Our target is the bacterial plasmid stabilization system protein.

Target sequence: MDYKIIWSPEALEDIDAIGEYIARDSAFYAESTVNKIYETPQSLIHFPKSGRVVPEIGDAAIRELYVFQYRLIYEIKGKEIYILTVIHGKRLLDKDQI

Starting nanobody, numbered sequentially rather than by an antibody scheme: QVQLVETGGGLVQTGGSLRLSCKASGRTDDIIYIGWFRQAPGKERDFVAKINRMVGFATYADSVKGRFTISRDNASNMVYLLMNNLKPEDTAVYYCAAALKLSDFSYDPEYYDYWGQGTQVTVSS

Folding the sequences together gives this model.
């Protein structure tokens, strides 16, 4: 079973912005956080439904993984897993955003 | 296999600027980091900067922060090192290197899988 991870440009920009924010205050953790967020979806290749359904959306194809205080939002489309955005855990996902 | 070729080295006066380029070819899809290292005569190879090729997040050695900028253009498989306000201490052979694995602490040359041949940068007084 070979699901493919596809990163949206928005999600990659979100990770970079998270890293830049952390680096201003805690430089030694910024890269570790970026790496953890970027690597976390690899488990989805084998377990695409392991993330929970995003509760404010309610669509079984739109799911999330938590990485520290961040929500990594993804969508399952056939054999492809699209990483849509990475948002702070206190923030609600707006359907228009995805 | 991945091949890396550096260009853009040369002689420049103190305070000057150079832009180094690293062209990656071969099986480049698996590259996570491109990094720049430098080696002065009689010294070990030192970390300068690296960039996560997909995310674009860059990390710098303290000695070059604020003066050097690393960037990438994935469409052309290029990584650049813009070096401003150059000092004689920056004189070295500069190498680009590629790593195929994520690492929280990939400042060590040992974590890089592929290396270019190097390009000389000489900063005169």
């Amino acid at each position: 079973m070979d699901y493919k991870i596809i990163w949206s440009p928005e999600a990659l920009e979100d990770i970079d912005a998270i890293g830049e924010y952390i680096a201003r205050d805690s430089a030694f953790y910024a890269e570790s956080t970026v790496n953890k967020i970027y690597e976390t979806p690899q488990s989805l290749i084998h377990f695409p439904k392991s993330g929970r359904v995003v509760p404010e959306i309610g669509d079984a194809a739109i799911r999330e993984l938590y990485v520290f205080q961040y929500r990594l939002i993804y969508e399952i489309k056939g054999k492809e897993i699209y990483i849509l955005t990475v948002i702070h855990g206190k923030r609600l996902l707006d359907k228009d955003q995805i | 296999q991945v091949q890396l070729v550096e260009t853009g080295g040369g002689l420049v006066q103190t305070g000057g600027s150079l832009r180094l380029s690293c062209k990656a070819s071969g099986r480049t899809d698996d590259i996570i980091y491109i990094g720049w290292f430098r080696q002065a005569p009689g010294k070990e190879r030192d970390f300068v900067a690296k960039i996560n090729r997909m995310v674009g997040f860059a990390t710098y050695a303290d000695s070059v922060k604020g003066r050097f900028t690393i960037s990438r253009d994935n469409a052309s498989n290029m990584v650049y090192l813009l070096m401003n306000n150059l000092k004689p201490e920056d004189t070295a052979v500069y190498y680009c290197a590629a790593a195929l694995k994520l690492s929280d602490f990939s400042y060590d040359p040992e974590y890089y899988d592929y290396w270019g041949q190097g390009t000389q940068v000489t900063v005169s007084s």

All structures and binding effects here are computed estimates that still need confirming by experiment.

We begin with L102V and Y107E, both in the binder's CDR3. Leu102 rests against the target's Asn35, Tyr38 and Glu39, while Tyr107 hydrogen-bonds to target Glu31. The predicted binding call is a loss against the starting design, which remains our baseline. The mutant has no reliable bound structure, but valine may reach less far, and a new glutamate could repel Glu31.

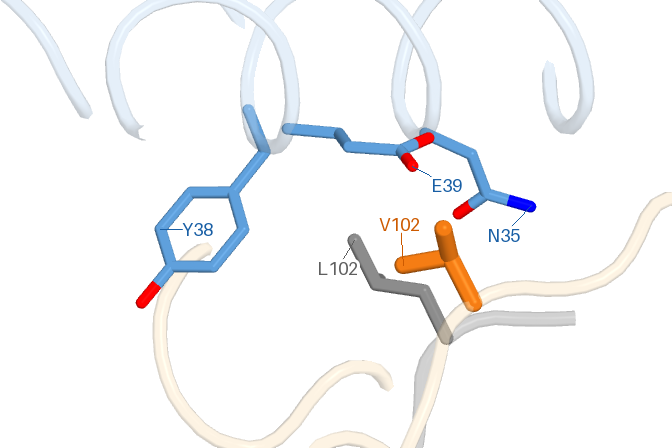
Binder replacement L102V, with the old side chain gray, the new one orange, and target Asn35, Tyr38 and Glu39 blue. These views use one predicted model apiece and draw its polar contacts as dashes; only those that persist from model to model count as bonds in the text.

Now take F57N with S106V. In CDR2, Phe57 lies across the target's Gly19, Glu20, Ala30, Glu31 and Val34, while Ser106 in CDR3 only grazes Glu31. The thing to know about this pair is that it greatly weakens the modelled interaction. The new contacts are uncertain, although a small, polar asparagine seems a poor substitute for a ring covering that helical surface.

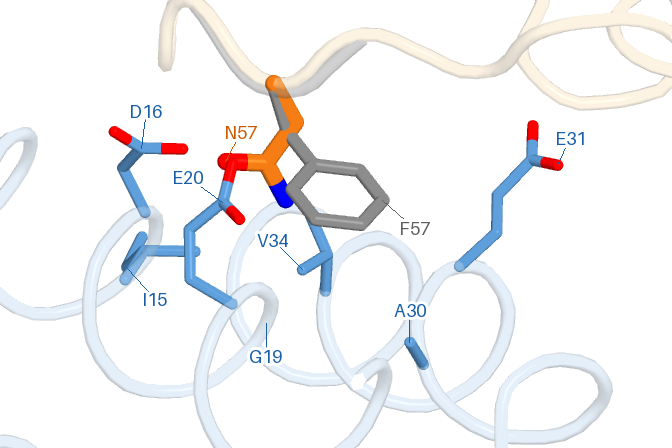
F57N laid onto the baseline pose, beside target Ile15, Asp16, Gly19, Glu20, Ala30, Glu31 and Val34.

The next mutant combines M54I and D104G. Met54 in CDR2 leans on target Tyr38, and Asp104 in CDR3 hydrogen-bonds to target Ser32 and Asn35. The computed outcome is a large loss of binding. No dependable pose emerges. Glycine gives up the side-chain hydrogen bonds and may loosen the loop, while branched isoleucine may fit less easily than flexible methionine.

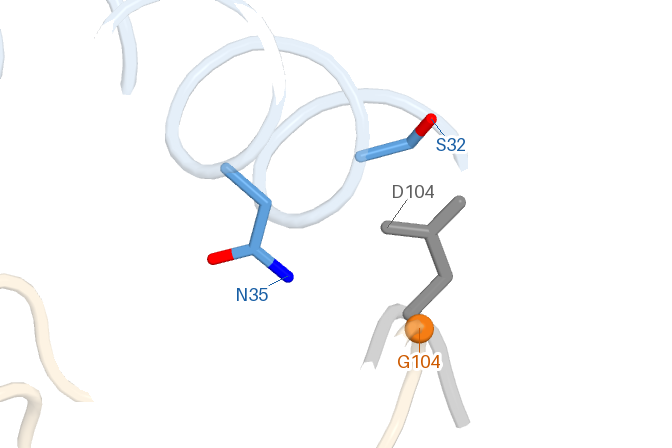
D104G laid onto the baseline pose, beside target Ser32 and Asn35.

Consider Y33L with V55A. Tyr33 in CDR1 hydrogen-bonds to target Glu31 and Asn35, and Val55 in CDR2 nestles among target Ile15, Asp16, Val34 and Tyr38. These yield a binder predicted to grip far less firmly than the baseline. Its placement is unclear, but leucine lacks the hydroxyl for those bonds, and alanine probably leaves space unfilled.

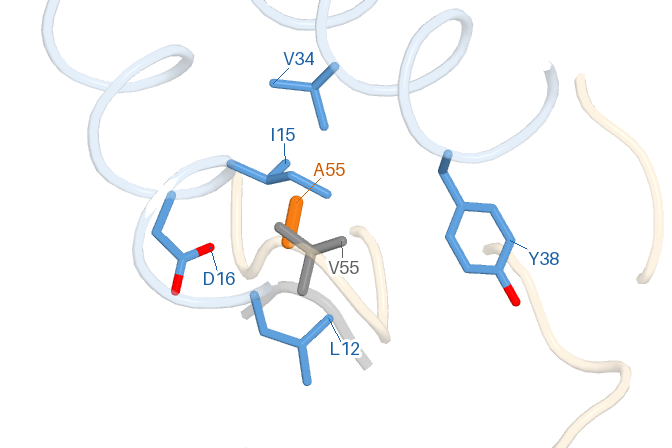
V55A among target Leu12, Ile15, Asp16, Val34 and Tyr38.

What about N52D and S103R? Asn52 in CDR2 just brushes target Asn35, to which Ser103 in CDR3 makes a backbone hydrogen bond. Predicted binding deteriorates sharply. Without a trustworthy pose, we can only suggest that aspartate is unwelcome near an acidic surface, or that bulky arginine disturbs the loop.

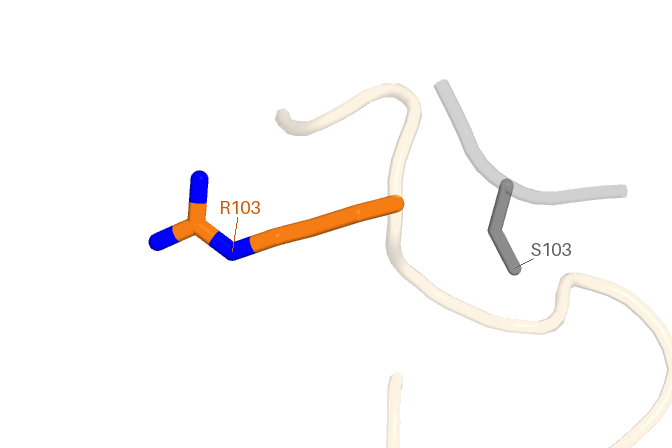
S103R laid onto the baseline pose, with no target residue close enough to draw.

Next come N52L and L102F. The binder's Asn52 has that glancing contact with target Asn35, and its Leu102 sits against target Asn35, Tyr38 and Glu39. The predicted call is a gain, and both replacements enter the baseline. Leu52 lightly touches target Val34, Asn35 and Tyr38, while Phe102 keeps leucine's partners. Binder Tyr33 now presses against Asn35, though binder Asp104 loses its hydrogen bond there. Extra nonpolar coverage of the helix may help, but we cannot credit either replacement alone.

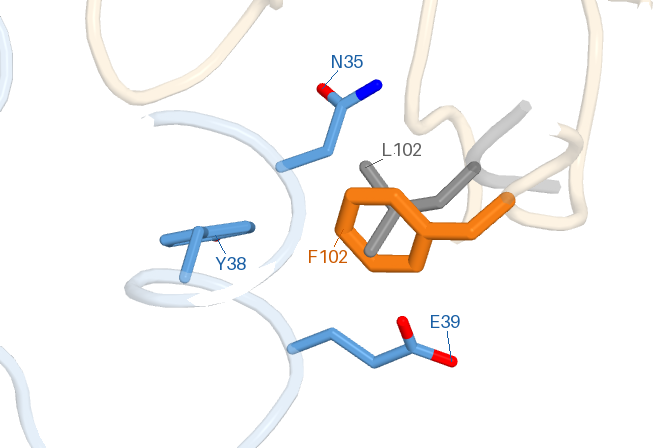
L102F beside target Asn35, Tyr38 and Glu39.

From this baseline we look at V55I with F102L. Binder Val55 contacts target Ile15, Asp16 and Tyr38, and binder Phe102 covers target Asn35, Tyr38 and Glu39. What matters here is that the modelled interaction becomes much weaker. Ile55 keeps the same neighbours, but Leu102 misses Tyr38, and binder Tyr33 no longer presses on Asn35. Isoleucine's extra carbon may crowd a snug site and shift the nearby packing.

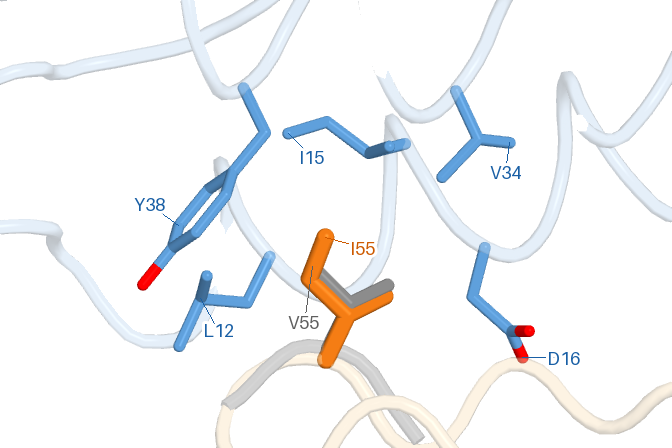
V55I among target Leu12, Ile15, Asp16, Val34 and Tyr38.

Turn to Y33T and K50N. Binder Tyr33 both touches and hydrogen-bonds to target Asn35, while Lys50 in CDR2 forms a salt bridge with target Glu31. The expected outcome is a loss of binding. Thr33 makes no lasting contact, and Asn50 offers Glu31 a neutral hydrogen bond. Packing also shifts, with gains at target Phe28 and Val34 and losses at Asp16 and Tyr38. The gains apparently cannot repay the missing ring and charge pair.

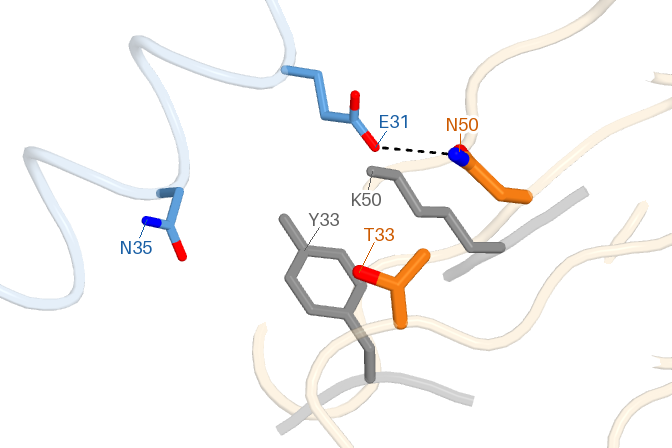
Y33T and K50N beside target Glu31 and Asn35.

Now F57I with F102D. The binder's Phe57 spans the target patch around Gly19 and Ala30, and its Phe102 meets target Asn35, Tyr38 and Glu39. This mutant is predicted to hold the target far less firmly. It cannot be placed with confidence, but isoleucine lacks a flat face, and aspartate would bring negative charge close to Glu39.

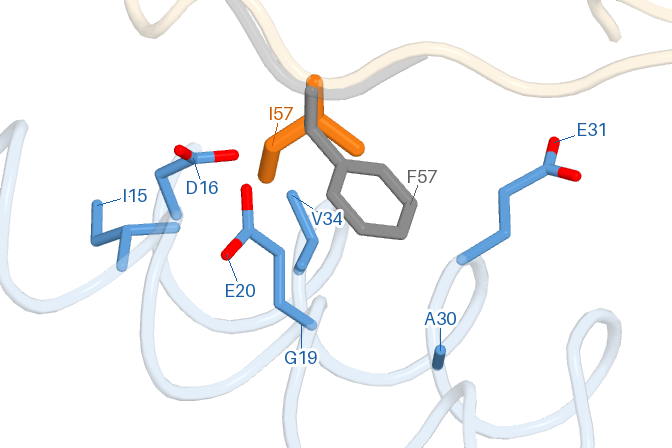
F57I laid onto the baseline pose, near target residues including Gly19, Glu20, Ala30, Glu31 and Val34.

Another mutant pairs I32V with V55I. Ile32 in CDR1 has no consistent target contact, whereas binder Val55 touches target Ile15, Asp16 and Tyr38. Computed binding falls steeply from the baseline, leaving no reliable pose. Both mutants containing V55I have fared badly, which suggests a tight size limit, although neither tests it alone.

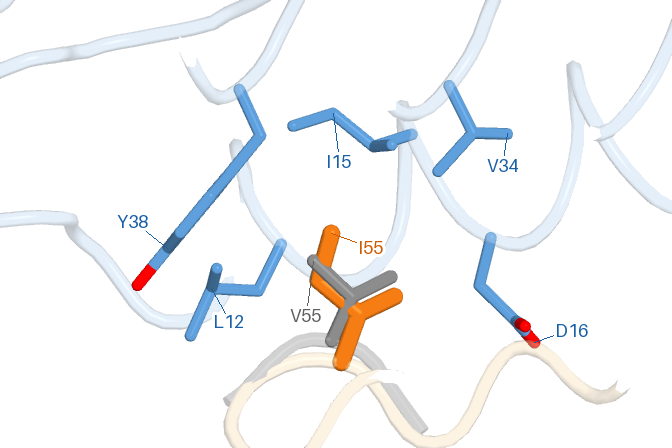
V55I with target Leu12, Ile15, Asp16, Val34 and Tyr38.

Take F57K with S106V. Binder Phe57 covers its patch around target Gly19 and Ala30, and in this baseline binder Ser106 hydrogen-bonds to target Glu31. The predicted call is a heavy loss. The bound geometry is unresolved. Despite the acidic neighbours, lysine probably cannot replace the ring's packing, and valine removes serine's hydroxyl.

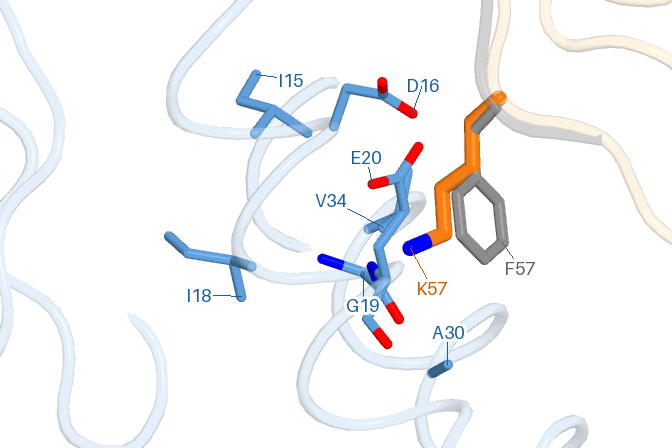
F57K laid onto the baseline pose, beside target Ile15, Asp16, Ile18, Gly19, Glu20, Ala30 and Val34.

What about T59Y and Y107K? Thr59 in CDR2 only skims target Glu31, and binder Tyr107 has no persistent contact in this baseline. The point to take away is that the modelled interaction weakens greatly. There is no dependable new pose, and the old contacts do not explain so large an effect.

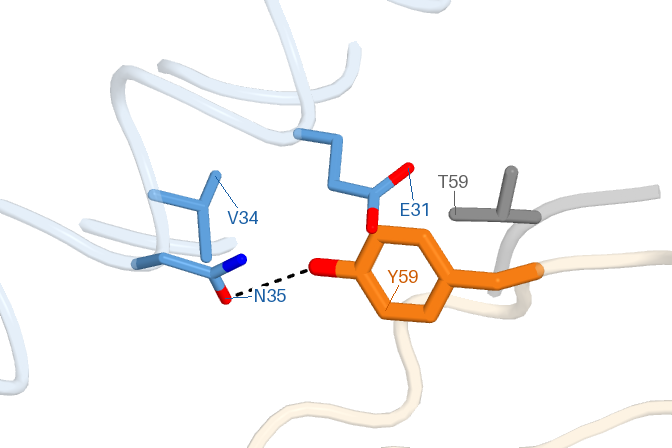
T59Y beside target Glu31, Val34 and Asn35.

Y33W and F102H each exchange one aromatic side chain for another. Binder Tyr33 hydrogen-bonds to target Asn35 and lies against it, while binder Phe102 contacts target Asn35, Tyr38 and Glu39. The computed outcome is a loss of binding. Trp33 keeps the hydrogen bond but leans on target Glu31, and His102 retains only Tyr38 and Glu39. Neither ring now packs against Asn35, which may account for the decline.

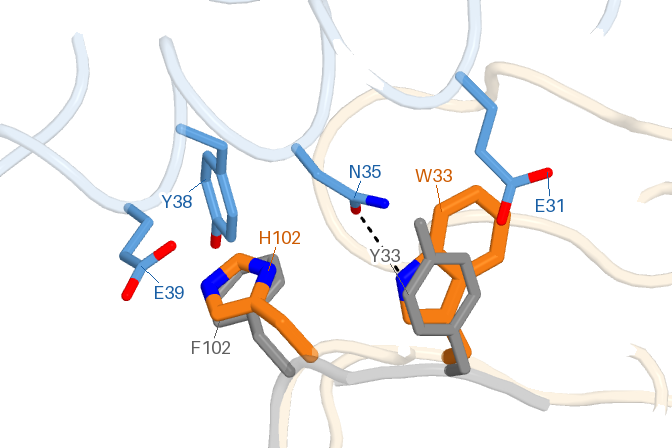
F102H and Y33W beside target Glu31, Asn35, Tyr38 and Glu39.

Now consider M54Q with F102L. Binder Met54 rests on target Leu12 and Tyr38, and binder Phe102 on target Asn35, Tyr38 and Glu39. These yield a binder predicted to grip more firmly, and it becomes our baseline. Both new side chains keep those partners, and Gln54 adds a hydrogen bond to Tyr38, though binder Ser106 loses its bond to target Glu31. Glutamine plausibly preserves methionine's reach while adding a useful polar tip, but its effect is not separated from the return to leucine.

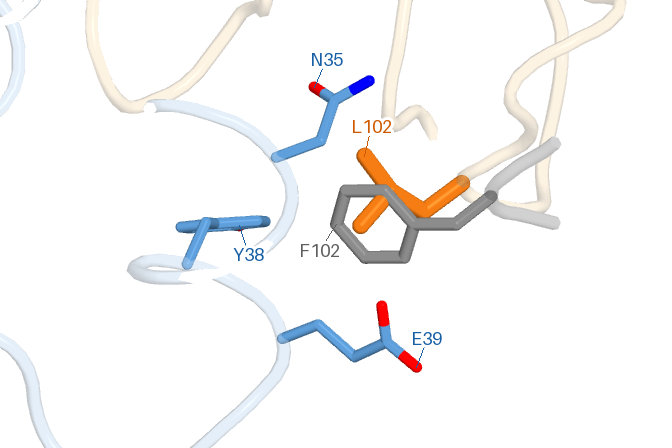
F102L beside target Asn35, Tyr38 and Glu39.

Next are L102F and Y107I. Binder Leu102 contacts target Asn35, Tyr38 and Glu39, while binder Tyr107 now both touches and hydrogen-bonds to target Glu31. Predicted binding deteriorates severely. Phe102 keeps the same partners, but Ile107 makes no steady contact, and binder Gln54 loses both its contact with target Leu12 and its hydrogen bond to Tyr38. Since Phe102 was tolerated earlier, losing tyrosine is a likely cause, though the larger ring might also unsettle Gln54.

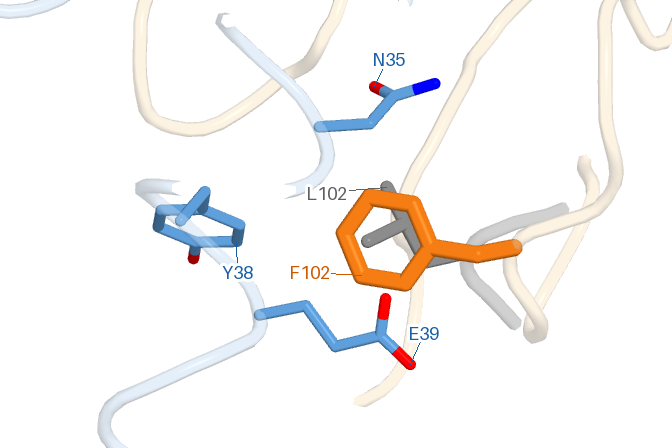
L102F with target Asn35, Tyr38 and Glu39.

Here is I32V with Q54I. Binder Ile32 grazes target Tyr38, while binder Gln54 touches target Leu12 and Tyr38 and hydrogen-bonds to the latter. The thing to notice is a much weaker predicted interaction. Ile54 keeps the packing without the hydrogen bond, Val32 has no lasting contact, and binder Leu102 slips off Tyr38. This suggests that the arrangement around Tyr38 needs more than hydrophobic bulk.

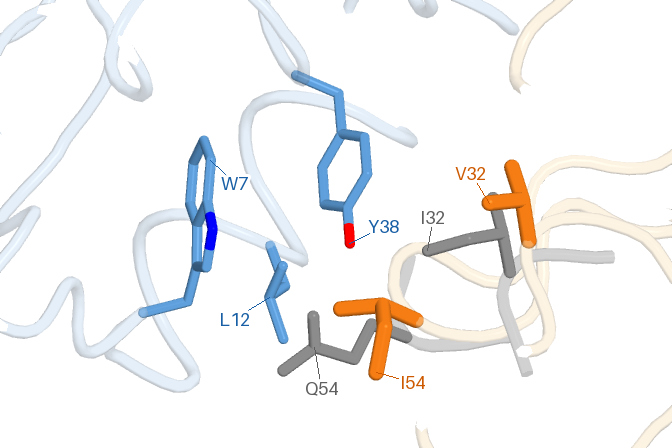
Q54I and I32V beside target Trp7, Leu12 and Tyr38.

Turn to F57L with S103N. Binder Phe57 still covers target Gly19, Glu20, Ala30, Glu31 and Val34, and binder Ser103 scarcely reaches target Asn35. The expected outcome is a large loss of binding. No convincing pose is found, but the result fits the idea that even hydrophobic leucine cannot stand in for a broad, flat ring.

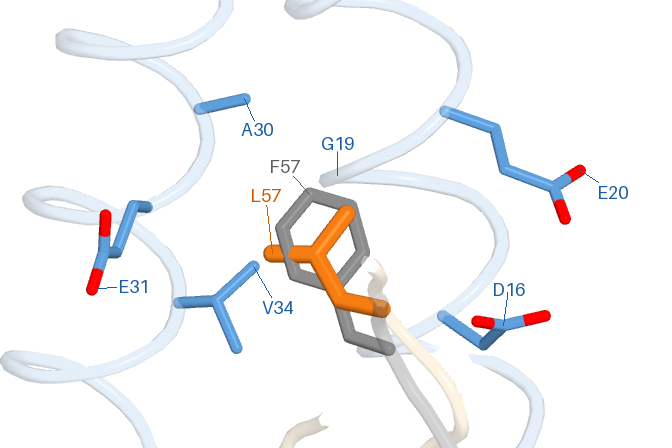
F57L beside target Asp16, Gly19, Glu20, Ala30, Glu31 and Val34.

Now take Q54L with L102T. Binder Gln54 contacts target Leu12 and hydrogen-bonds to Tyr38, while binder Leu102 lies along target Asn35, Tyr38 and Glu39. This mutant is predicted to grip less firmly than the baseline. Leu54 keeps only Leu12, Thr102 touches Asn35 and hydrogen-bonds to Glu39, and binder Tyr107 stops packing against target Glu31. Both replaced positions let go of Tyr38, which probably outweighs the new hydrogen bond.

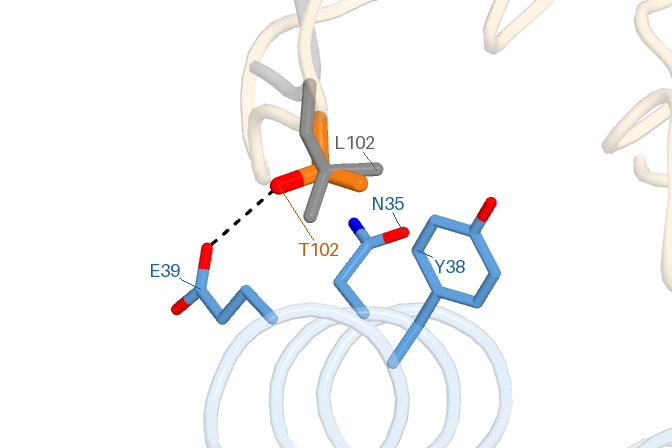
L102T beside target Asn35, Tyr38 and Glu39.

The best design overall therefore carries N52L and M54Q, with position 102 back at its original leucine. It is predicted to bind far better than the starting nanobody, and its interface is modelled with confidence.

Final sequence: QVQLVETGGGLVQTGGSLRLSCKASGRTDDIIYIGWFRQAPGKERDFVAKILRQVGFATYADSVKGRFTISRDNASNMVYLLMNNLKPEDTAVYYCAAALKLSDFSYDPEYYDYWGQGTQVTVSS

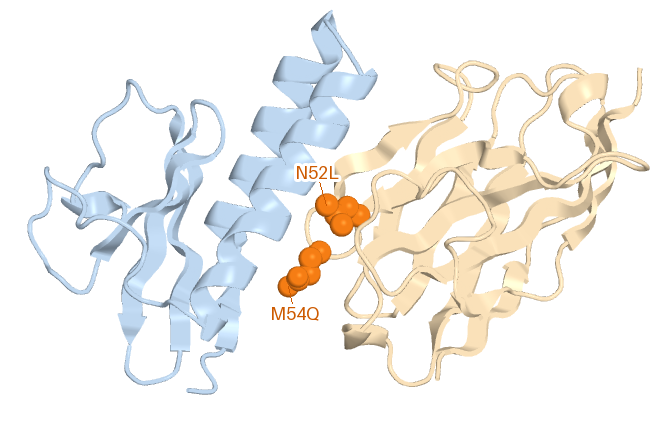
The final complex, with the target pale blue, the binder pale orange and the side chains changed by N52L and M54Q as orange spheres.

So what does this target want? The predictions favor a binder that covers its helical face with closely fitted side chains, chiefly from CDR2. That means a flat phenylalanine at 57 over the target's Gly19 and Ala30, and a compact valine at 55 beside its Ile15. Around target Tyr38, they favor leucine at 52, a glutamine at 54 that both packs and hydrogen-bonds, and a sizeable hydrophobic residue at 102, where leucine and phenylalanine each appear in an improved design. They also favor keeping the binder's polar anchors: Lys50 and Tyr107 for target Glu31, and Tyr33 for target Asn35.

Because the replacements come in pairs, advice on any single position is an inference. With that caution, the predictions argue against removing the ring at binder position 57, resizing Val55, putting isoleucine or leucine at 54, or replacing the polar anchors. They also discourage small or polar residues at 102, and new negative charges facing the target's Glu31 or Glu39.